Biochemist: The target is an ArsR family transcriptional regulator from Microbacteriaceae, with this sequence: MAALSQRLAAIASPQRMRIIAELMTGETHVSELARRVGMSRALLYMHLTKLQEAGFIHGHLALSEDGKALKLFELSDFSITITPASIAAALPEENEQ

The starting nanobody, numbered sequentially along its chain, is: DVQLVESGGGLVQPGGSLRLSCAASGDVSSDDTMGWYRQAPGKQRELVATIMGRTLPLYADSVKGRFTISRDNAKNTVYLQMNSLRPEDTAVYYCNAEIENDDGDDEEYWGQGTLVTVSS

Predicted structure:
């Protein structure tokens, strides 16, 4: 599937692996995540987009006591085992008949 | 400086649709965060949807599946497509931008608001 190749590409980045590692501690506000991984917010958003599109993380909005938006991210549940068989099974199929 | 101009509010029947637009001028980058808040009379302002950078959207639970935020980077404009509108969606909708300045601090900018009324 295109999803497997996209998922592998998403984690073939030391920066995105770092983000995953930081999220192991639990749900994290996007500003704090940027601080922990040492990225500008613009760069972090690009990496989070790739991880979210590949299904490794998900985000949600919460409201602080002050009425401000909290933009929270956490790991999705995932486990990937790579074998020749799993790769073959994941290949994209042309216009399915 | 930054100016945000909303448009697209109005009166619509329950189940209807509206599309809000927010045109940004000034030093707004497609890498900045923009979004929509709303405030109904007598209620706290709440975040509706946000788009961080070019492509990363998040939504309040109350609007997931009904509202879609999008960004036209060439026009520096953010849209909120509101479908399946309900009377509880009635509010003044405000565009918001969060822009990181040269010192690394966030500056927030707000539009004037546009009224959405959902009533039969």
């Amino acid at each position: 599937m295109a999803a497997l190749s996209q998922r592998l590409a998403a984690i073939a980045s030391p920066q995105r692996m770092r983000i995953i590692a930081e999220l192991m501690t639990g749900e994290t506000h996007v500003s704090e995540l940027a601080r922990r991984v040492g990225m500008s917010r613009a760069l972090l958003y690009m990496h989070l987009t790739k991880l979210q599109e590949a299904g490794f993380i998900h985000g949600h909005l919460a409201l602080s006591e002050d009425g401000k938006a909290l933009k929270l991210f956490e790991l999705s549940d995932f486990s990937i085992t790579i074998t020749p068989a799993s790769i073959a099974a994941a290949l994209p199929e042309e216009n399915e008949q | 400086d930054v100016q945000l101009v909303e448009s697209g509010g109005g009166l619509v029947q329950p189940g209807g649709s509206l599309r809000l637009s927010c045109a940004a001028s000034g030093d707004v980058s497609s890498d900045d965060t923009m979004g929509w808040y709303r405030q109904a009379p007598g209620k706290q302002r709440e975040l509706v949807a946000t788009i961080m950078g070019r492509t990363l959207p998040l939504y309040a639970d109350s609007v997931k599946g009904r509202f879609t935020i999008s960004r036209d980077n060439a026009k520096n404009t953010v849209y909120l497509q509101m479908n399946s509108l309900r009377p509880e969606d009635t509010a003044v909708y405000y565009c918001n931008a969060e822009i990181e300045n040269d010192d690394g601090d966030d500056e927030e900018y707000w539009g004037q608001g546009t009224l959405v009324t959902v009533s039969s």

Structural biologist: Every structure and every effect on binding discussed here comes from computation, not from measurement.

Biochemist: What happens when the nanobody's CDR2 takes the replacement leucine 56 to methionine?

Structural biologist: It is predicted to impair binding. Leu56 rests against the target's Leu48 and Phe73, whereas the methionine candidate cannot be placed reliably. Both side chains are hydrophobic, so leucine's branched shape may be what matters. The starting design remains the template, the best design so far.

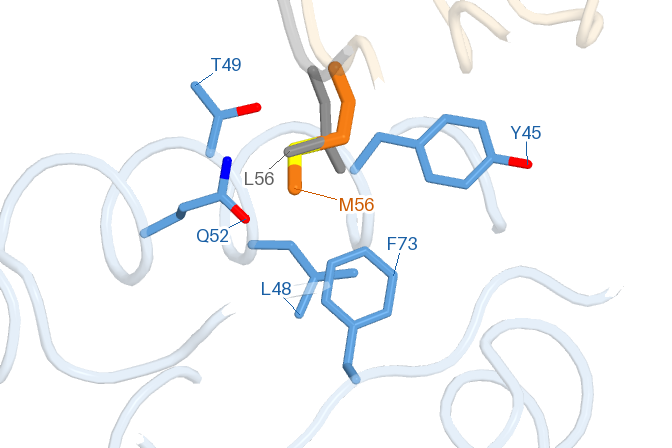
Leucine 56 to methionine, with the old side chain gray, the new one orange, and the target's residues, including Leu48 and Phe73, blue. The close-ups each come from a single predicted structure, whose polar contacts are dashed; only those that persist from model to model count as bonds in the text.

Biochemist: And glutamate 100 to glutamine, in CDR3?

Structural biologist: That is predicted to be neutral, and the template stays. Either side chain only grazes the target's Arg41, which suggests the charge contributes little here. The hydrogen bond from the binder's Thr33 to the target's Tyr45 also disappears, without an evident net cost.

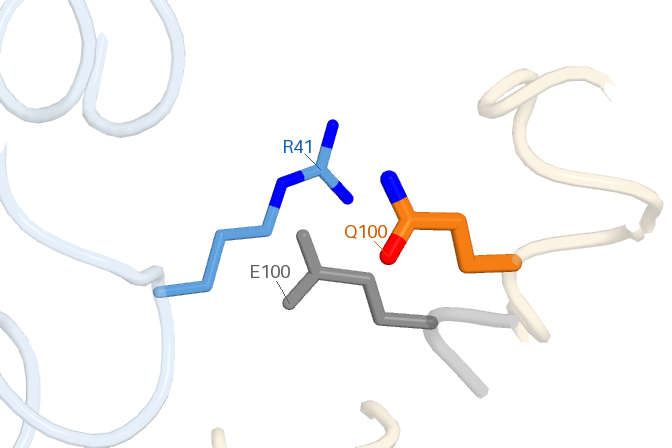
Glutamate 100 to glutamine, with the target's Arg41.

Biochemist: What about glutamate 98 to tyrosine, in the same loop?

Structural biologist: Predicted affinity is lower, so it is not kept. Glu98 forms a salt bridge with the target's Lys71, and the tyrosine candidate has no dependable binding position. A tyrosine can hydrogen-bond, but it lacks the negative charge that presumably anchors the loop to this lysine.

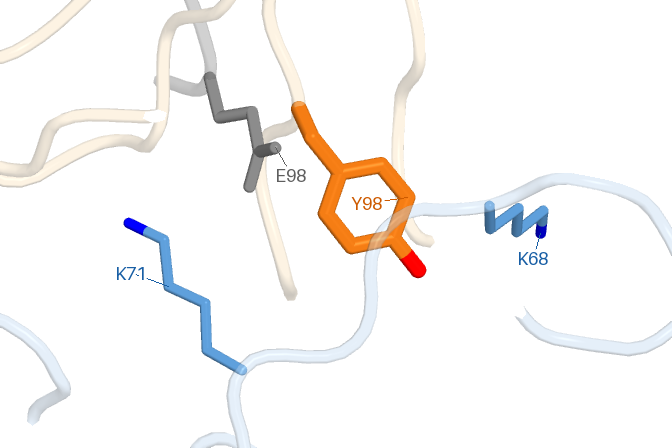
Glutamate 98 to tyrosine, with the target's Lys68 and Lys71.

Biochemist: How does methionine 52 to phenylalanine fare in CDR2?

Structural biologist: The modelled interaction gets weaker, and the methionine stays. Met52 lies against the target's Tyr45, Lys71 and Phe73; with phenylalanine, the arrangement of the complex is uncertain. Aromatic neighbours might seem to invite another ring, but a flexible chain probably fits between them more easily.

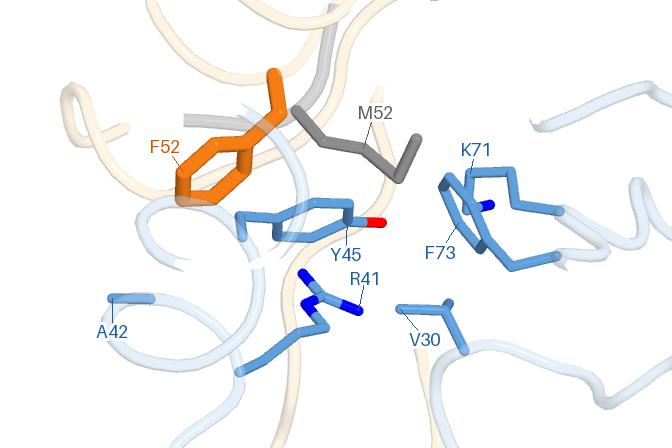
Methionine 52 to phenylalanine, with target residues including Tyr45, Lys71 and Phe73.

Biochemist: Suppose the replacement is leucine 56 to phenylalanine.

Structural biologist: That candidate is expected to be a weaker binder and is set aside. Leucine's packing with the target's Leu48 and Phe73 gives way to an unresolved binding mode. A broad, flat ring may not suit the space that leucine fills.

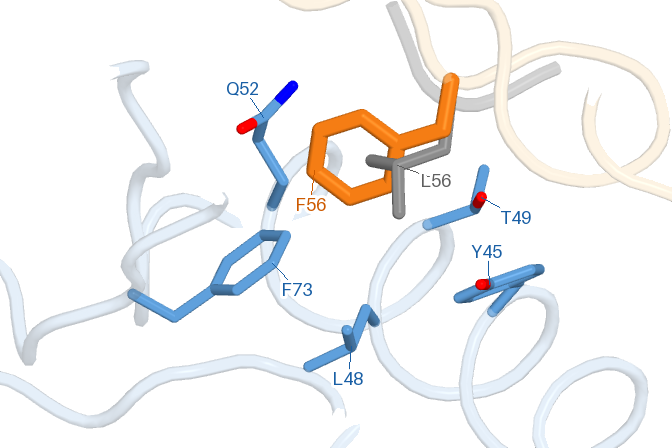
Leucine 56 to phenylalanine, with Leu48, Phe73 and neighbouring target residues.

Biochemist: And leucine 56 to valine?

Structural biologist: This is predicted to be deleterious, leaving the template unchanged. No trustworthy placement emerges. Valine is a carbon shorter and branches closer to the backbone, so it may fall short of the target's Leu48 and Phe73, both of which leucine reaches.

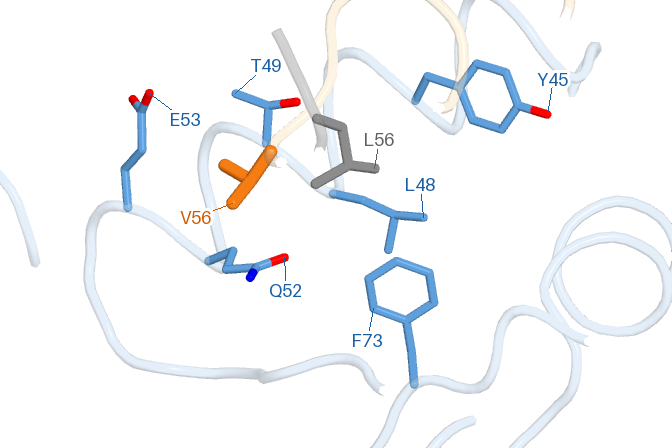
Leucine 56 to valine, with target residues including Tyr45, Leu48 and Phe73.

Biochemist: What does glutamate 98 to phenylalanine do in CDR3?

Structural biologist: Predicted affinity is far lower, and the glutamate is retained. The salt bridge to the target's Lys71 is no longer possible, and the nanobody's position becomes doubtful. Phenylalanine offers neither a charge nor tyrosine's hydroxyl, though the contacts cannot establish why its penalty is larger.

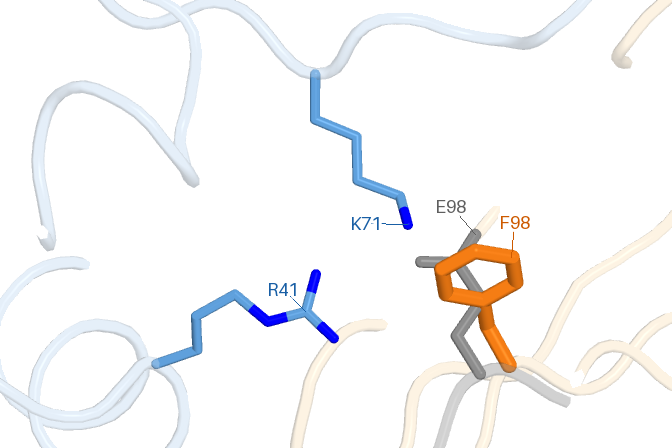
Glutamate 98 to phenylalanine, with the target's Arg41 and Lys71.

Biochemist: How about glutamate 100 to proline?

Structural biologist: Predicted binding is essentially unchanged, so the template stands. Glutamate's marginal touch on the target's Arg41 goes, and proline makes no consistent contact. Since both glutamine and a backbone-restricting proline are tolerated, this template seems to depend little on that side chain.

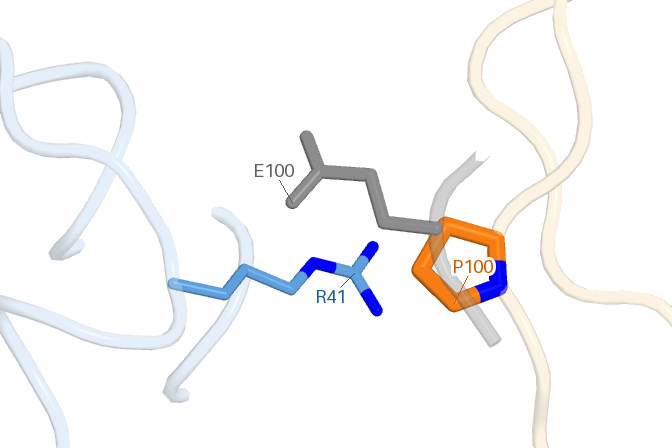
Glutamate 100 to proline, with the target's Arg41.

Biochemist: In CDR2, what comes of leucine 56 to tyrosine?

Structural biologist: It is predicted to impair binding and is dropped. The candidate cannot be positioned with confidence, so nothing demonstrably replaces the contacts with the target's Leu48 and Phe73. With methionine, phenylalanine, valine and tyrosine all falling behind, I infer that this patch selects for leucine's particular size and shape.

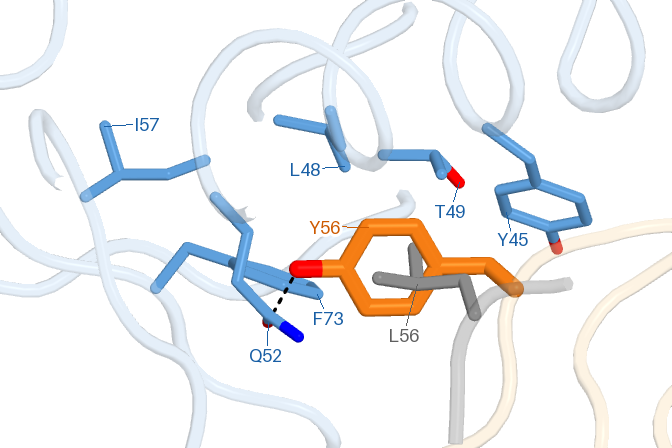
Leucine 56 to tyrosine, with target residues including Leu48, Thr49 and Phe73.

Biochemist: And methionine 52 to isoleucine?

Structural biologist: We expect a weaker binder, so Met52 remains. Methionine touches the target's Tyr45, Lys71 and Phe73, while the isoleucine complex is poorly defined. Isoleucine and phenylalanine are both less pliable than methionine, which suggests that a slender, unbranched chain suits this spot.

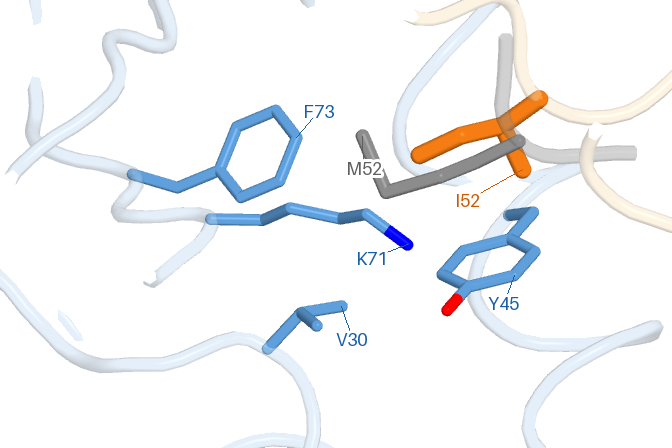
Methionine 52 to isoleucine, with the target's Val30, Tyr45, Lys71 and Phe73.

Biochemist: What about the adjacent CDR2 position, glycine 53 to lysine?

Structural biologist: The modelled interaction gets much weaker, and the replacement is discarded. Gly53 only brushes the target's Tyr45, and the lysine candidate has no reliable placement. So faint a contact does not explain the loss. Perhaps there is no room for a side chain, or the loop needs glycine's backbone freedom.

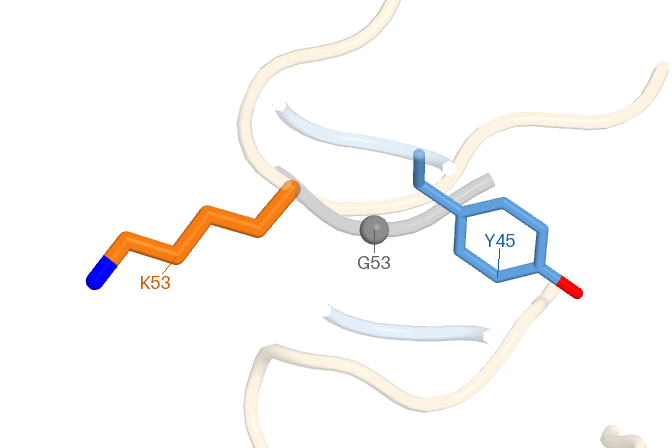
Glycine 53 to lysine, with the variant laid onto the template's pose near the target's Tyr45.

Biochemist: How does glutamate 98 to leucine compare with the template?

Structural biologist: Its predicted affinity is lower, so it goes no further. Leucine cannot form the salt bridge with the target's Lys71, and how this candidate would sit is unclear. Aromatic and aliphatic substitutes alike remove the carboxylate, making lost charge pairing the likeliest shared cause.

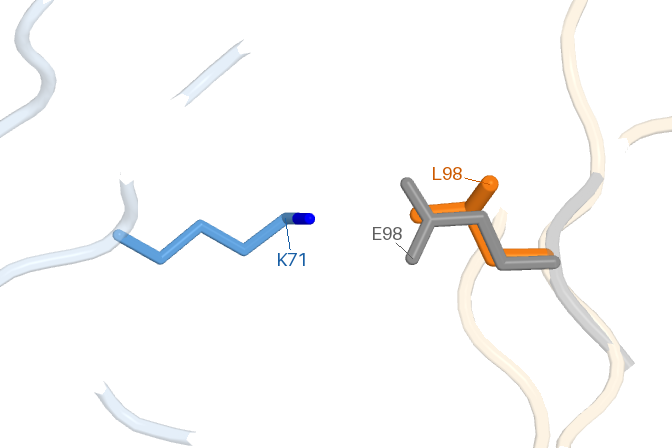
Glutamate 98 to leucine, with the variant superimposed on the template's pose beside the target's Lys71.

Biochemist: What is the effect of leucine 58 to aspartate, in CDR2?

Structural biologist: It is predicted to be strongly deleterious, and the leucine stays. Leu58 lies across the target's strands, touching Gly59, His60, Leu61, Lys71 and Phe73. With aspartate, no convincing arrangement is found. Despite the nearby lysine, putting a short, charged group against this largely nonpolar surface probably sacrifices packing and costs the group its surrounding water.

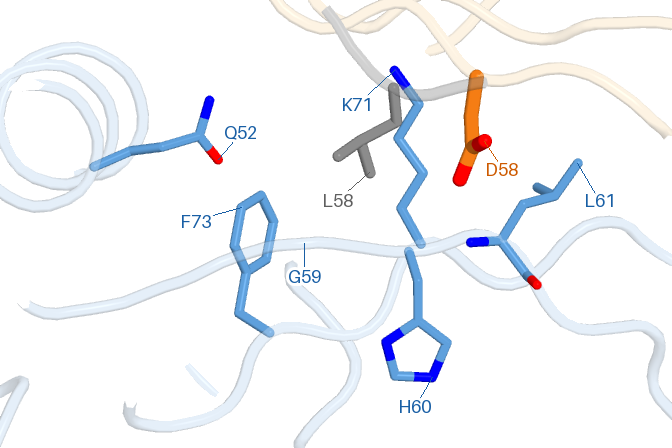
Leucine 58 to aspartate, with target residues including Leu61, Lys71 and Phe73.

Biochemist: And threonine 50 to tyrosine, also in CDR2?

Structural biologist: That is predicted to improve binding greatly, and the candidate becomes the template. Thr50 touches the target's Leu61 and Lys71; tyrosine keeps both and reaches Ala69. The binder's framework residue Leu47, already against the target's Leu61 and Ala69, now also meets Ala62 and Leu63. The ring seems to fill space that threonine leaves open and to seat the nanobody more fully on the strands.

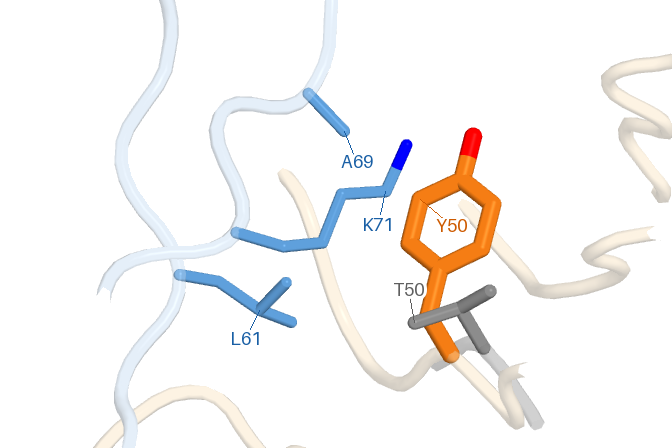
Threonine 50 to tyrosine, with the target's Leu61, Ala69 and Lys71.

Biochemist: With Tyr50 in place, what does glutamate 108 to leucine do in CDR3?

Structural biologist: The modelled interaction gets stronger, so Leu108 joins the template. Both residues make only glancing contact with the target's Lys68, and the binder's Tyr37 loses a hydrogen bond to the backbone of the target's Ala69. These contacts do not account for the gain. A nonpolar group might suit the hydrocarbon stem of the lysine, but that is conjecture.

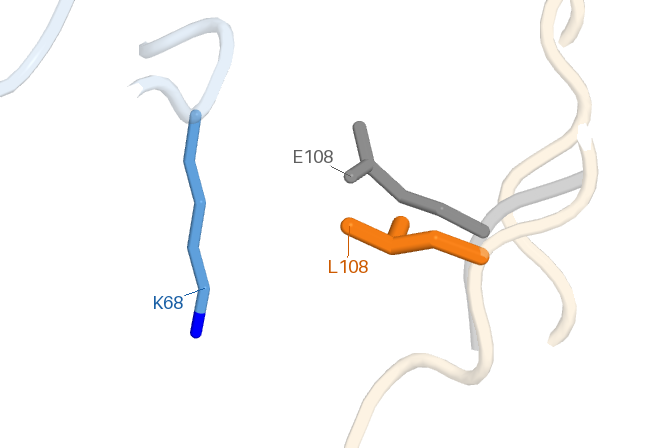
Glutamate 108 to leucine, with the target's Lys68.

Biochemist: What about proline 57 to threonine, in CDR2?

Structural biologist: This is predicted to be beneficial and is carried forward alongside Tyr50 and Leu108. Either residue scarcely reaches the target's Gln52, and the binder's Met52 ceases to pack against the target's Phe73, so the contacts offer no explanation. Removing proline's constraint may let the flanking binder residues, Leu56 and Leu58, settle more comfortably.

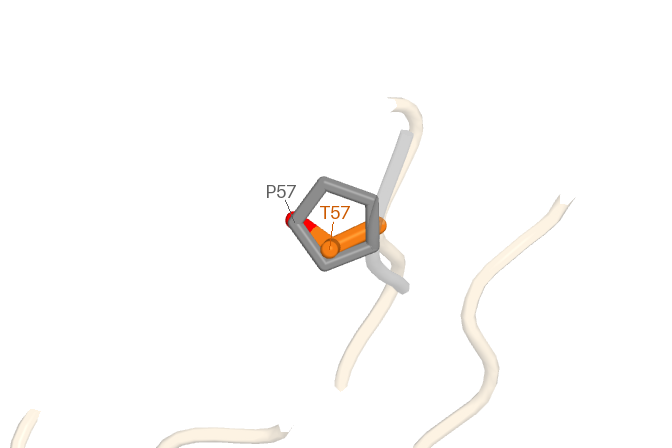
Proline 57 to threonine, with no target residue near enough to be drawn.

Biochemist: And leucine 108 to phenylalanine, in CDR3?

Structural biologist: It is predicted to be neutral, so the template keeps its leucine. In this template Leu108 does rest against the target's Lys68, and phenylalanine does likewise. The binder's Arg45 gains a contact with the target's Leu63, without a net benefit. Either nonpolar side chain appears adequate here.

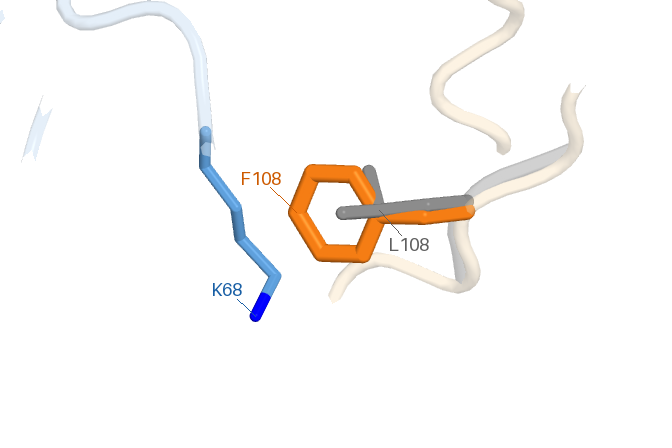
Leucine 108 to phenylalanine, with the target's Lys68.

Biochemist: Which design comes out best overall?

Structural biologist: The one combining threonine 50 to tyrosine, glutamate 108 to leucine and proline 57 to threonine. It is expected to be a much stronger binder than the starting nanobody, and its interface is modelled with confidence. Its sequence is: DVQLVESGGGLVQPGGSLRLSCAASGDVSSDDTMGWYRQAPGKQRELVAYIMGRTLTLYADSVKGRFTISRDNAKNTVYLQMNSLRPEDTAVYYCNAEIENDDGDDELYWGQGTLVTVSS

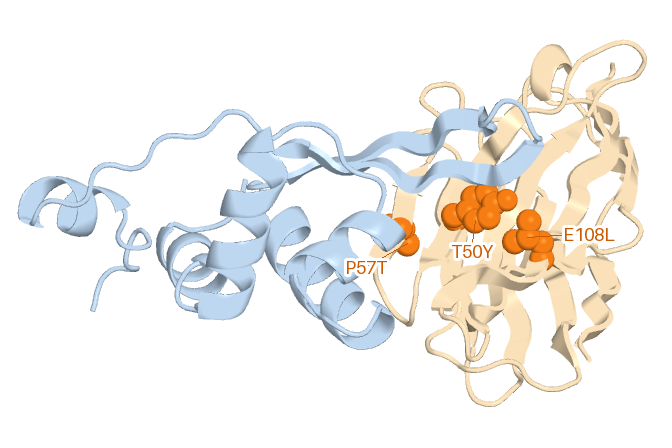
The whole final complex, with the target pale blue, the binder pale orange and the side chains that differ from the start as orange spheres.

Biochemist: So what does this target want from a binder?

Structural biologist: The predictions favor closely fitted hydrophobic packing, supported by acidic partners for the target's basic residues. On the strands, they favor tyrosine at binder position 50, against the target's Leu61, Ala69 and Lys71, with the binder's Leu47 and Leu58 covering the neighbouring surface. Where strand meets helix, they favor the binder's flexible Met52 against the target's Tyr45 and Lys71, and its Leu56 against the target's Tyr45, Leu48 and Phe73. In that same loop, glycine is preferred to lysine at 53, and threonine to proline at 57.

In CDR3, they favor Glu98 paired with the target's Lys71, and leucine or phenylalanine at 108 beside the target's Lys68. The target's Arg41 forms salt bridges with the binder's Asp106 and Glu100 in the final model, and a hydrogen bond with the backbone of its Gly104, although Glu100 is replaceable in the starting design. The binder's Thr33 and Thr55 hydrogen-bond to the target's Tyr45 and Thr49, respectively, but no replacement tests either.

The predictions argue against losing the charge at binder position 98, putting aspartate at 58 or lysine at 53, and treating hydrophobic side chains as interchangeable at 52 and 56, where shape seems to count as much as chemistry.